Shaping a nanobody against a Vibrio YhcH/YjgK/YiaL family protein

This site on a YhcH/YjgK/YiaL family protein from Vibrio posed a mixed chemical problem. Its strands offered aliphatic and aromatic side chains, while the neighboring loops were rich in acidic and polar groups. A binder had to cover the greasy surface without leaving charges stranded away from water. All structures and binding effects described here were computed, not measured.

Target sequence: MFFGNVERLEWSSILPKHFIEYIKQAQHIAESNENGRYDIDGDKVFCVIMTPETEPREERKTEIHRDYLDIQLILEGEETFGYSIETPQALLDKPEYTNDVLLFNEVGNESFISLRRGDFIIFYPGESHRPQCATKEPMMVRKLVVKVHRDLI

Starting nanobody sequence: QVQLQESGGGLVQAGGSLRLSCTTSGFTSRIFTVSWFRQAPGEEREFVGAINININETYYADSVKGRFTISRDNAKNTFYLQMNSLKTEDTAVYYCAALKLYYWRDVEPDEVDYWGQGTQVTVSS

Modelled complex:
């Protein structure tokens, strides 16, 4: 898990340079395009621009991915994410994930972080995260999600 | 209260076409995906296809790609599954489903938040 801000990319220098380029490309796409899916490098890297409504965290499930890393960047509004490094080994060891996602209700030692415009968060394959949590009241959030295939991590 | 009700099932000859309807109510902006599933006797529910409501993107299982099309009519709160070039192996109960998550590949039945009651499709040779 990595937390950063697009106005302070100098503080994200530990990230691979191609992650920074994907973030910049996705921002450019979002500046002139509607919600939708946009390929950056075929099926290996793509961006989804969406406008979900947040919910009370009690109504959200936590998720993990196997094949893709998430780079989530808030464009407008506010979204709170739950996260934990205590993903149960049994979930990590499952033989297959349909849609590259496994959902579950609870994870140990979950922490929460609130993101506003320009904030981004990166979840690696196997890292538990609970997206679309309301910080206080449910609200509309415009965001982009860059999916990066594990072969390019 | 989210509700889904399928209609339009029936008997059709192989090579024929059928359009299923899924009438919805109580959808909020928190529903991201409407999906179609099917279940043949003695089988588990199988993913057919989905539409991502927020981004109006569709995708399909390989077994139906090019033959089935998902569409919607927002004025009627209705989603459609247009099934063309039907085969006997398409015989199943077809279910409409709603999900709170964005899905960009297959959906598993245990990921579904809301189910319809199902409608029977029978394809005769």
């Amino acid at each position: 898990m990595f937390f950063g801000n697009v106005e302070r990319l100098e503080w994200s220098s530990i990230l691979p340079k191609h992650f920074i380029e994907y973030i910049k490309q996705a921002q450019h796409i979002a500046e002139s395009n509607e919600n939708g899916r946009y390929d950056i490098d075929g099926d290996k890297v793509f961006c989804v621009i969406m406008t979900p409504e947040t919910e009370p965290r009690e109504e959200r499930k936590t998720e993990i991915h196997r094949d893709y890393l998430d780079i989530q960047l808030i464009l407008e509004g506010e979204e709170t994410f739950g996260y934990s490094i205590e993903t149960p080994q049994a979930l990590l060891d499952k033989p297959e994930y349909t849609n590259d996602v496994l959902l579950f209700n609870e994870v140990g030692n979950e922490s929460f972080i609130s993101l506003r415009r320009g904030d981004f968060i990166i979840f690696y394959p196997g890292e538990s995260h609970r997206p679309q949590c309301a910080t206080k009241e449910p609200m509309m959030v415009r965001k982009l999600v860059v999916k990066v295939h594990r072969d390019l991590i | 209260q989210v509700q889904l009700q399928e209609s339009g099932g029936g008997l059709v000859q192989a090579g024929g076409s059928l359009r299923l309807s899924c009438t919805t109510s109580g959808f909020t902006s928190r529903i991201f995906t409407v999906s179609w599933f099917r279940q043949a006797p003695g089988e588990e529910r199988e993913f057919v296809g989905a539409i991502n409501i927020n981004i109006n993107e569709t995708y399909y299982a390989d077994s139906v790609k090019g033959r089935f099309t998902i569409s919607r009519d927002n004025a009627k709160n209705t989603f459609y599954l247009q099934m063309n070039s039907l085969k006997t192996e398409d015989t199943a109960v077809y279910y409409c489903a709603a999900l709170k998550l964005y899905y960009w590949r297959d959906v598993e039945p245990d990921e579904v938040d809301y189910w319809g009651q199902g409608t029977q499709v029978t394809v005769s040779s």

Numbering runs sequentially along each chain, not by an antibody scheme. Each mutant was made from, and compared with, the baseline, meaning the best design up to that point.

Mutant 1. Trp104→Met replaced a CDR3 residue that lay against the target's Phe46, Tyr68 and Asp100 and made a backbone hydrogen bond to its Asn99. Predicted affinity fell. The mutant could not be placed reliably on the target, perhaps because a flexible chain was a poor substitute for the broad indole ring.

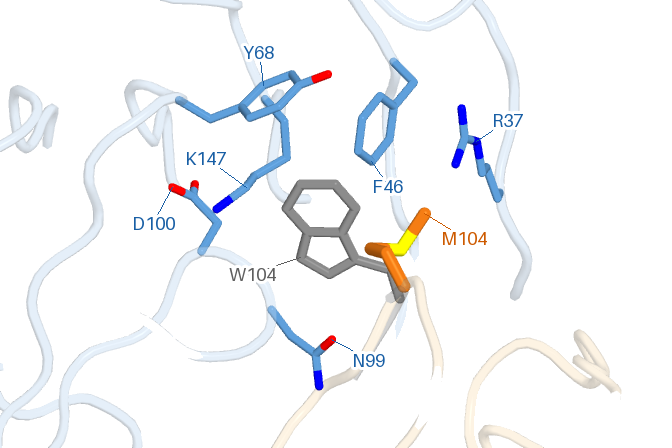
Trp104→Met, with the old side chain in gray, the new one in orange, and target residues including Phe46, Tyr68 and Asn99 in blue. Each close-up shows one of several predicted models, with close polar atoms joined by dashes; some don't hold up in repeat predictions, and the text doesn't count them.

Mutant 2. Tyr102→Met altered the CDR3 residue resting on the target's Val48 and Met50. The mutant underperformed in silico. No dependable binding geometry emerged, suggesting that hydrophobic character alone was not enough for this strand surface.

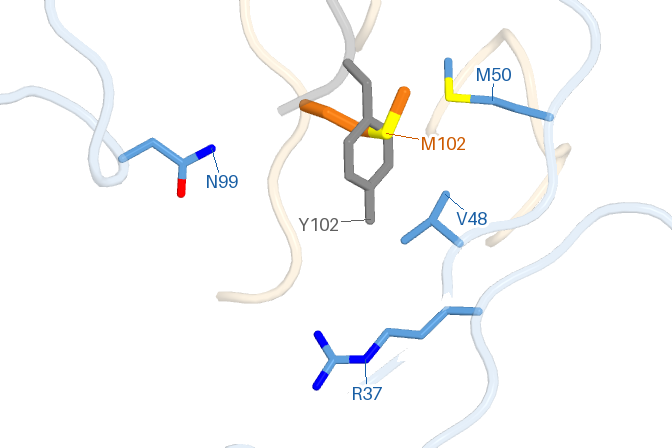
Tyr102→Met beside target Arg37, Val48, Met50 and Asn99.

Mutant 3. Tyr102→Gln put an amide in place of the same ring over target Val48 and Met50. This was predicted to weaken binding. The complex was again uncertain, but a polar amide would plausibly cover these nonpolar residues less well than a ring.

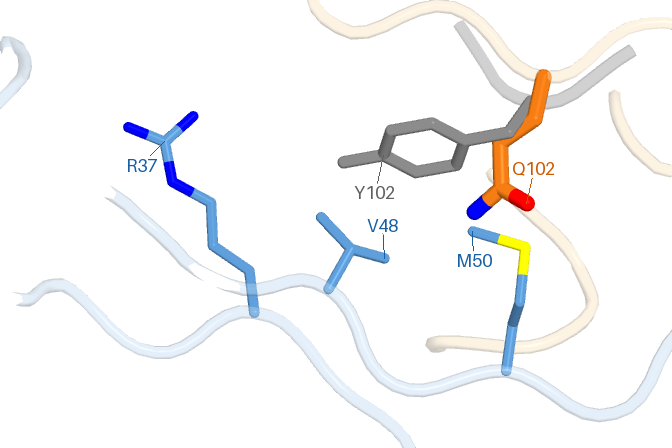
Tyr102→Gln with target Arg37, Val48 and Met50.

Mutant 4. Arg105→Lys changed a CDR3 residue that formed a salt bridge with target Asp67 and met target Asn99 through packing and a backbone hydrogen bond. Predicted affinity dropped. With no trustworthy placement, one could only infer that arginine's reach or forked guanidinium group mattered beyond its charge.

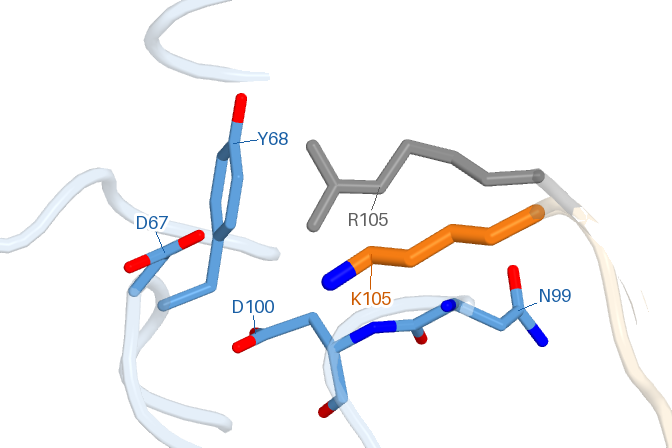
Arg105→Lys, overlaid on the baseline pose, near target Asp67 and Asn99.

Mutant 5. Phe32→Gly removed a CDR1 side chain that touched the target's Met50 and Pro52. Predicted binding stayed about the same, and the starting design remained the baseline. Glycine made no consistent contact, and interactions elsewhere lapsed, including the salt bridge from binder Arg105 to target Asp67. The ring apparently brought little net benefit.

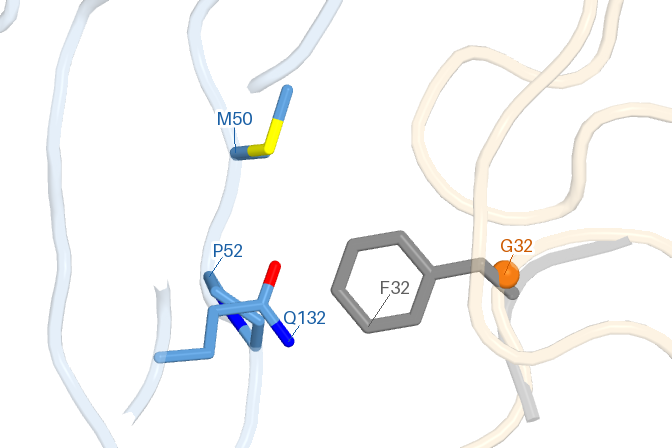
Phe32→Gly beside target Met50, Pro52 and Gln132.

Mutant 6. Glu111→Tyr exchanged a CDR3 acid that sat against target Leu103. Predicted affinity rose, and this mutant became the baseline. Tyrosine contacted both Leu102 and Leu103 of the target and hydrogen-bonded to the Leu103 backbone, although binder Ser29 lost its hydrogen bond to target Glu53. Fuller coverage of the leucines may have helped, though this did not establish a need for a ring.

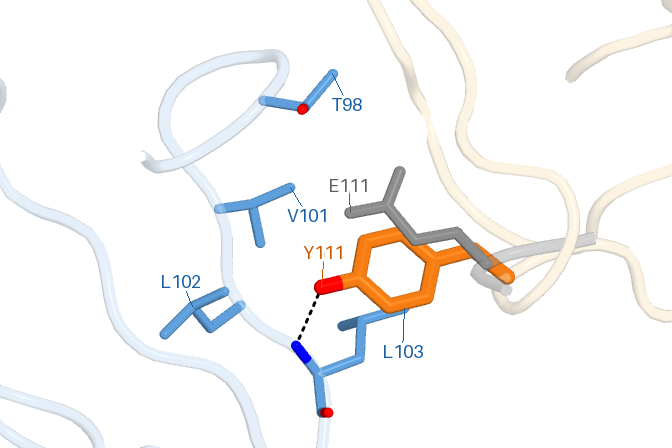
Glu111→Tyr with target Val101, Leu102 and Leu103.

Mutant 7. Trp104→Phe placed a smaller aromatic group where the baseline's tryptophan met target Phe46 and Tyr68. The change was predicted to weaken binding. Phenylalanine kept Phe46 and engaged target Asn99, but no longer reached Tyr68. That loss may have outweighed the polar contacts gained by binder Arg30 and Asn54.

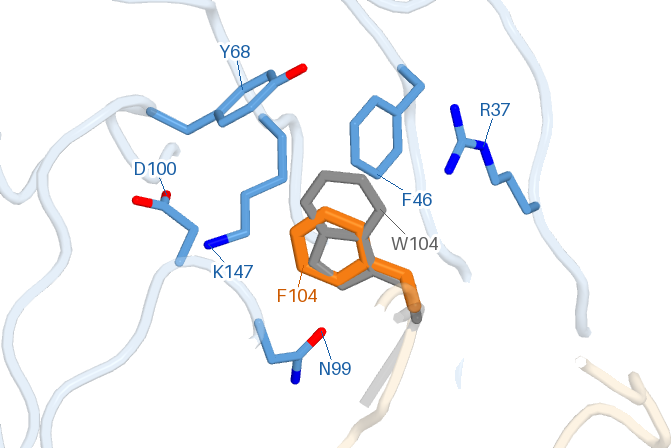
Trp104→Phe among target Phe46, Tyr68 and Asn99.

Mutant 8. Ser29→Ile enlarged a CDR1 residue that touched target Met140. The mutant underperformed the baseline in silico. Isoleucine retained that contact and also pressed against target Glu53, where a nonpolar group may have hindered hydration of the carboxylate.

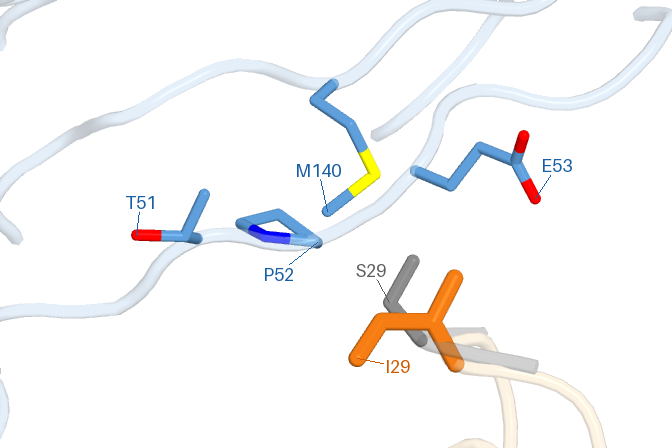
Ser29→Ile near target Glu53 and Met140.

Mutant 9. Tyr111→Thr shortened the side chain that spanned target Leu102 and Leu103 and bonded to the latter's backbone. Predicted affinity declined. Threonine kept only the packing against Leu103, and new contacts from binder Trp104 and Glu108 apparently did not make up the difference.

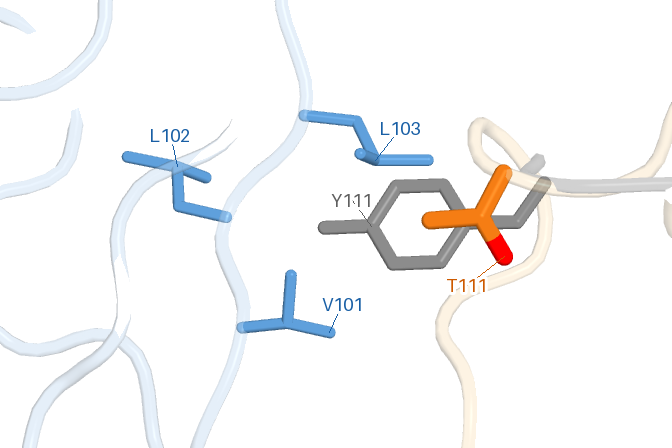
Tyr111→Thr beside target Val101, Leu102 and Leu103.

Mutant 10. Leu101→Ile moved the branch point of a CDR3 side chain adjoining target Leu103. Predicted affinity held roughly steady, and leucine was retained. Isoleucine touched the same partner, while binder Tyr102 gained a backbone hydrogen bond to target Asn99. The position seemed to accept either isomer.

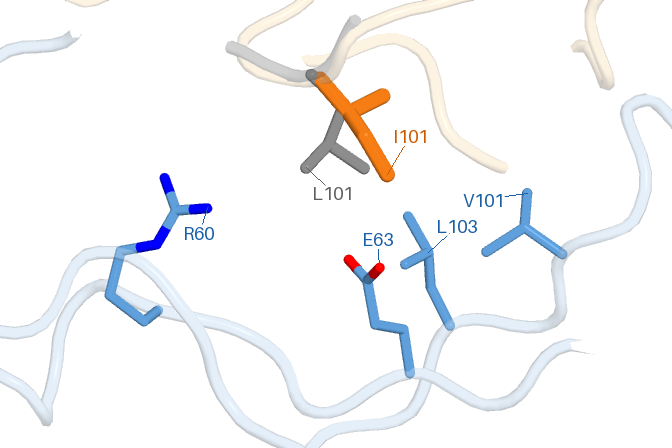
Leu101→Ile with target Arg60, Glu63, Val101 and Leu103.

Mutant 11. Trp104→Ile substituted a branched aliphatic group for the indole against target Phe46 and Tyr68. Binding was predicted to weaken. The residue made only a backbone hydrogen bond to target Asn99, and binder Arg105 came near the like charge of target Arg37. Lost aromatic packing was the likely main cost.

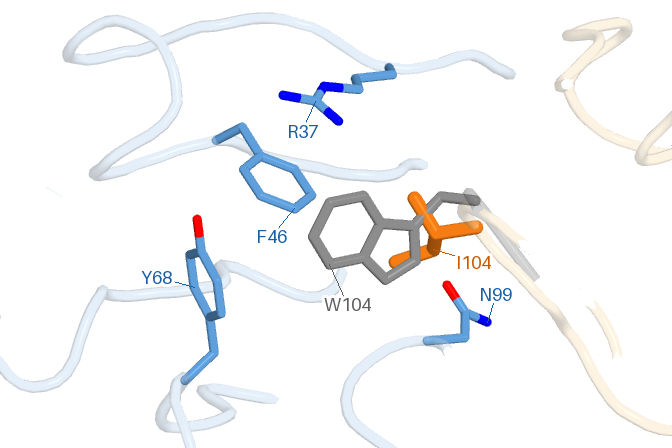
Trp104→Ile near target Arg37, Phe46, Tyr68 and Asn99.

Mutant 12. Lys100→His changed the CDR3 residue that lay along target Glu55 and formed a salt bridge with it. Predicted affinity fell sharply. No reliable complex was obtained. Histidine is shorter and mostly uncharged at neutral pH, so it probably could not sustain the ion pair.

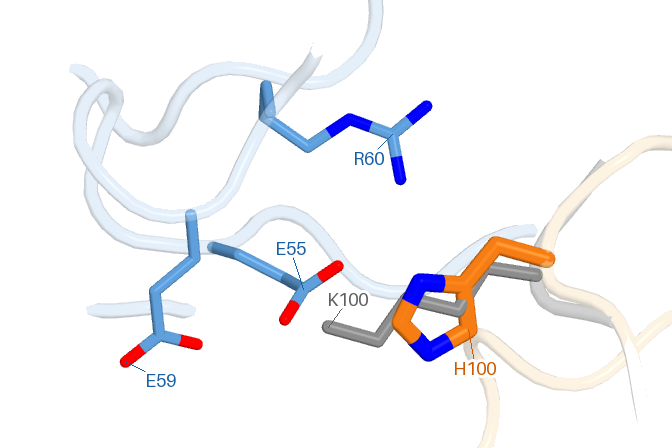
Lys100→His, overlaid on the baseline pose, with target Glu55, Glu59 and Arg60.

Mutant 13. Tyr111→Asp introduced a small acid where tyrosine engaged target Leu102, Leu103 and the Leu103 backbone. The two designs performed about equally in silico, so tyrosine stayed. Aspartate touched only Leu103, but binder Arg30 gained a salt bridge to target Glu59, and binder Asn54 a hydrogen bond to target Asn35. These may have compensated, since local contacts did not explain why aspartate fared better than threonine or glutamate.

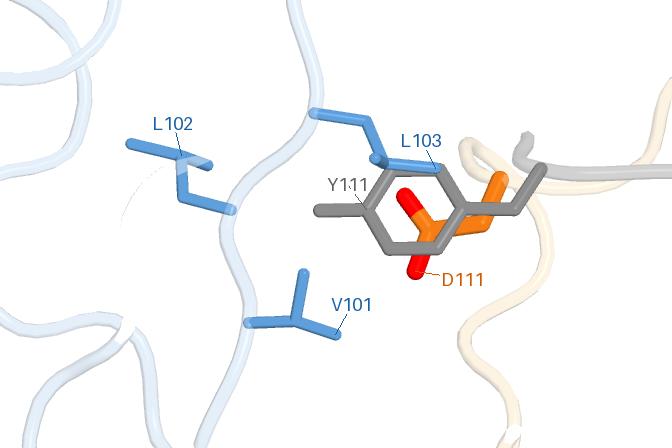
Tyr111→Asp beside target Val101, Leu102 and Leu103.

Mutant 14. Trp104→Leu brought another aliphatic residue to the position facing target Phe46 and Tyr68. This mutant underperformed in silico. Leucine made just a backbone hydrogen bond to target Asn99, and binder Tyr102 lost touch with target Val48. Like isoleucine, it seemed too small to span the two target rings.

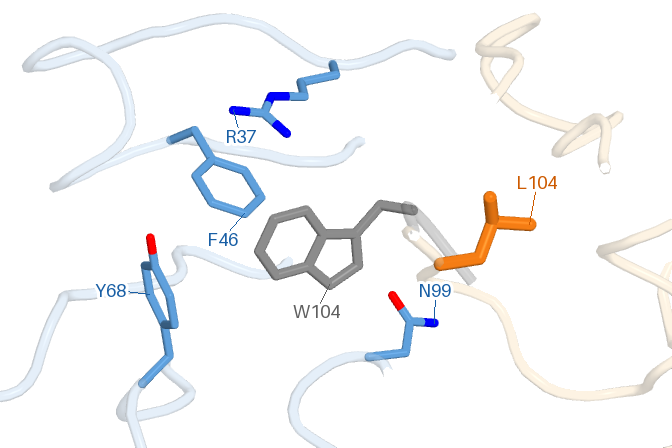
Trp104→Leu among target Phe46, Tyr68 and Asn99.

Mutant 15. Phe32→Met swapped the CDR1 ring, which in this baseline touched target Pro52, for a flexible thioether. The change was predicted to strengthen binding and was carried into the baseline. Methionine kept the Pro52 contact, while binder Arg30 paired with target Glu59 and binder Asn54 hydrogen-bonded to target Asn35 and the Thr51 backbone. A pliable chain may have let neighboring loops settle while preserving packing that glycine could not supply.

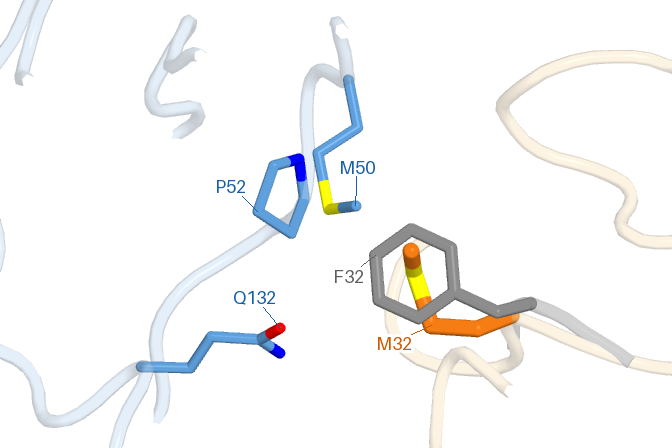
Phe32→Met with target Met50, Pro52 and Gln132.

Mutant 16. Lys100→Tyr put a phenol in place of the lysine salt-bridged to target Glu55. A large drop in predicted affinity followed. The mutant had no well-defined placement, and, as with histidine, loss of the positive charge beside an acidic loop was the likely cause.

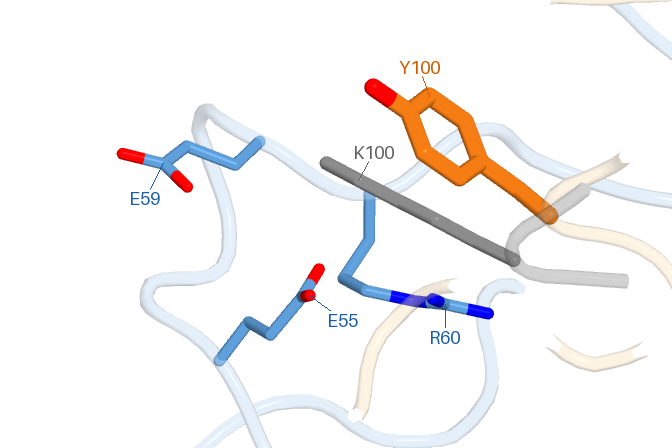
Lys100→Tyr near target Glu55, Glu59 and Arg60.

The best design overall was mutant 15, carrying Phe32→Met/Glu111→Tyr. It far outperformed the starting nanobody in silico, although its interface was predicted with only moderate confidence.

Final nanobody sequence: QVQLQESGGGLVQAGGSLRLSCTTSGFTSRIMTVSWFRQAPGEEREFVGAINININETYYADSVKGRFTISRDNAKNTFYLQMNSLKTEDTAVYYCAALKLYYWRDVEPDYVDYWGQGTQVTVSS

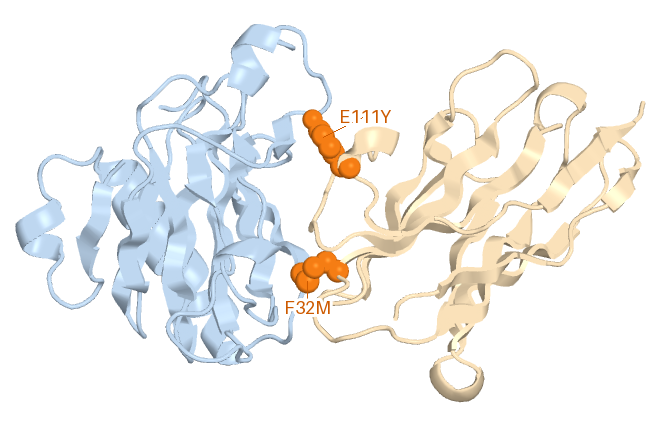
The whole final complex, with the target in pale blue, the binder in pale orange, and binder Met32 and Tyr111 as orange spheres.

For this target, the predictions favored an interface carried by the binder's CDR3. They called for a long cationic side chain at position 100, facing target Glu55, and for arginine at 105, facing target Asp67. They also favored broad rings over the strands: Tyr102 on target Val48 and Met50, and Trp104 on target Phe46 and Tyr68. At binder position 111, tyrosine suited the target's leucine pair, though aspartate did about as well, and position 101 accepted leucine or isoleucine. In CDR1, flexible methionine was preferred at 32 and small, polar serine at 29.

The predictions argued most strongly against trading Lys100 for a neutral ring. They also disfavored shrinking Trp104, removing the ring at 102, and placing lysine at 105, threonine at 111 or isoleucine at 29.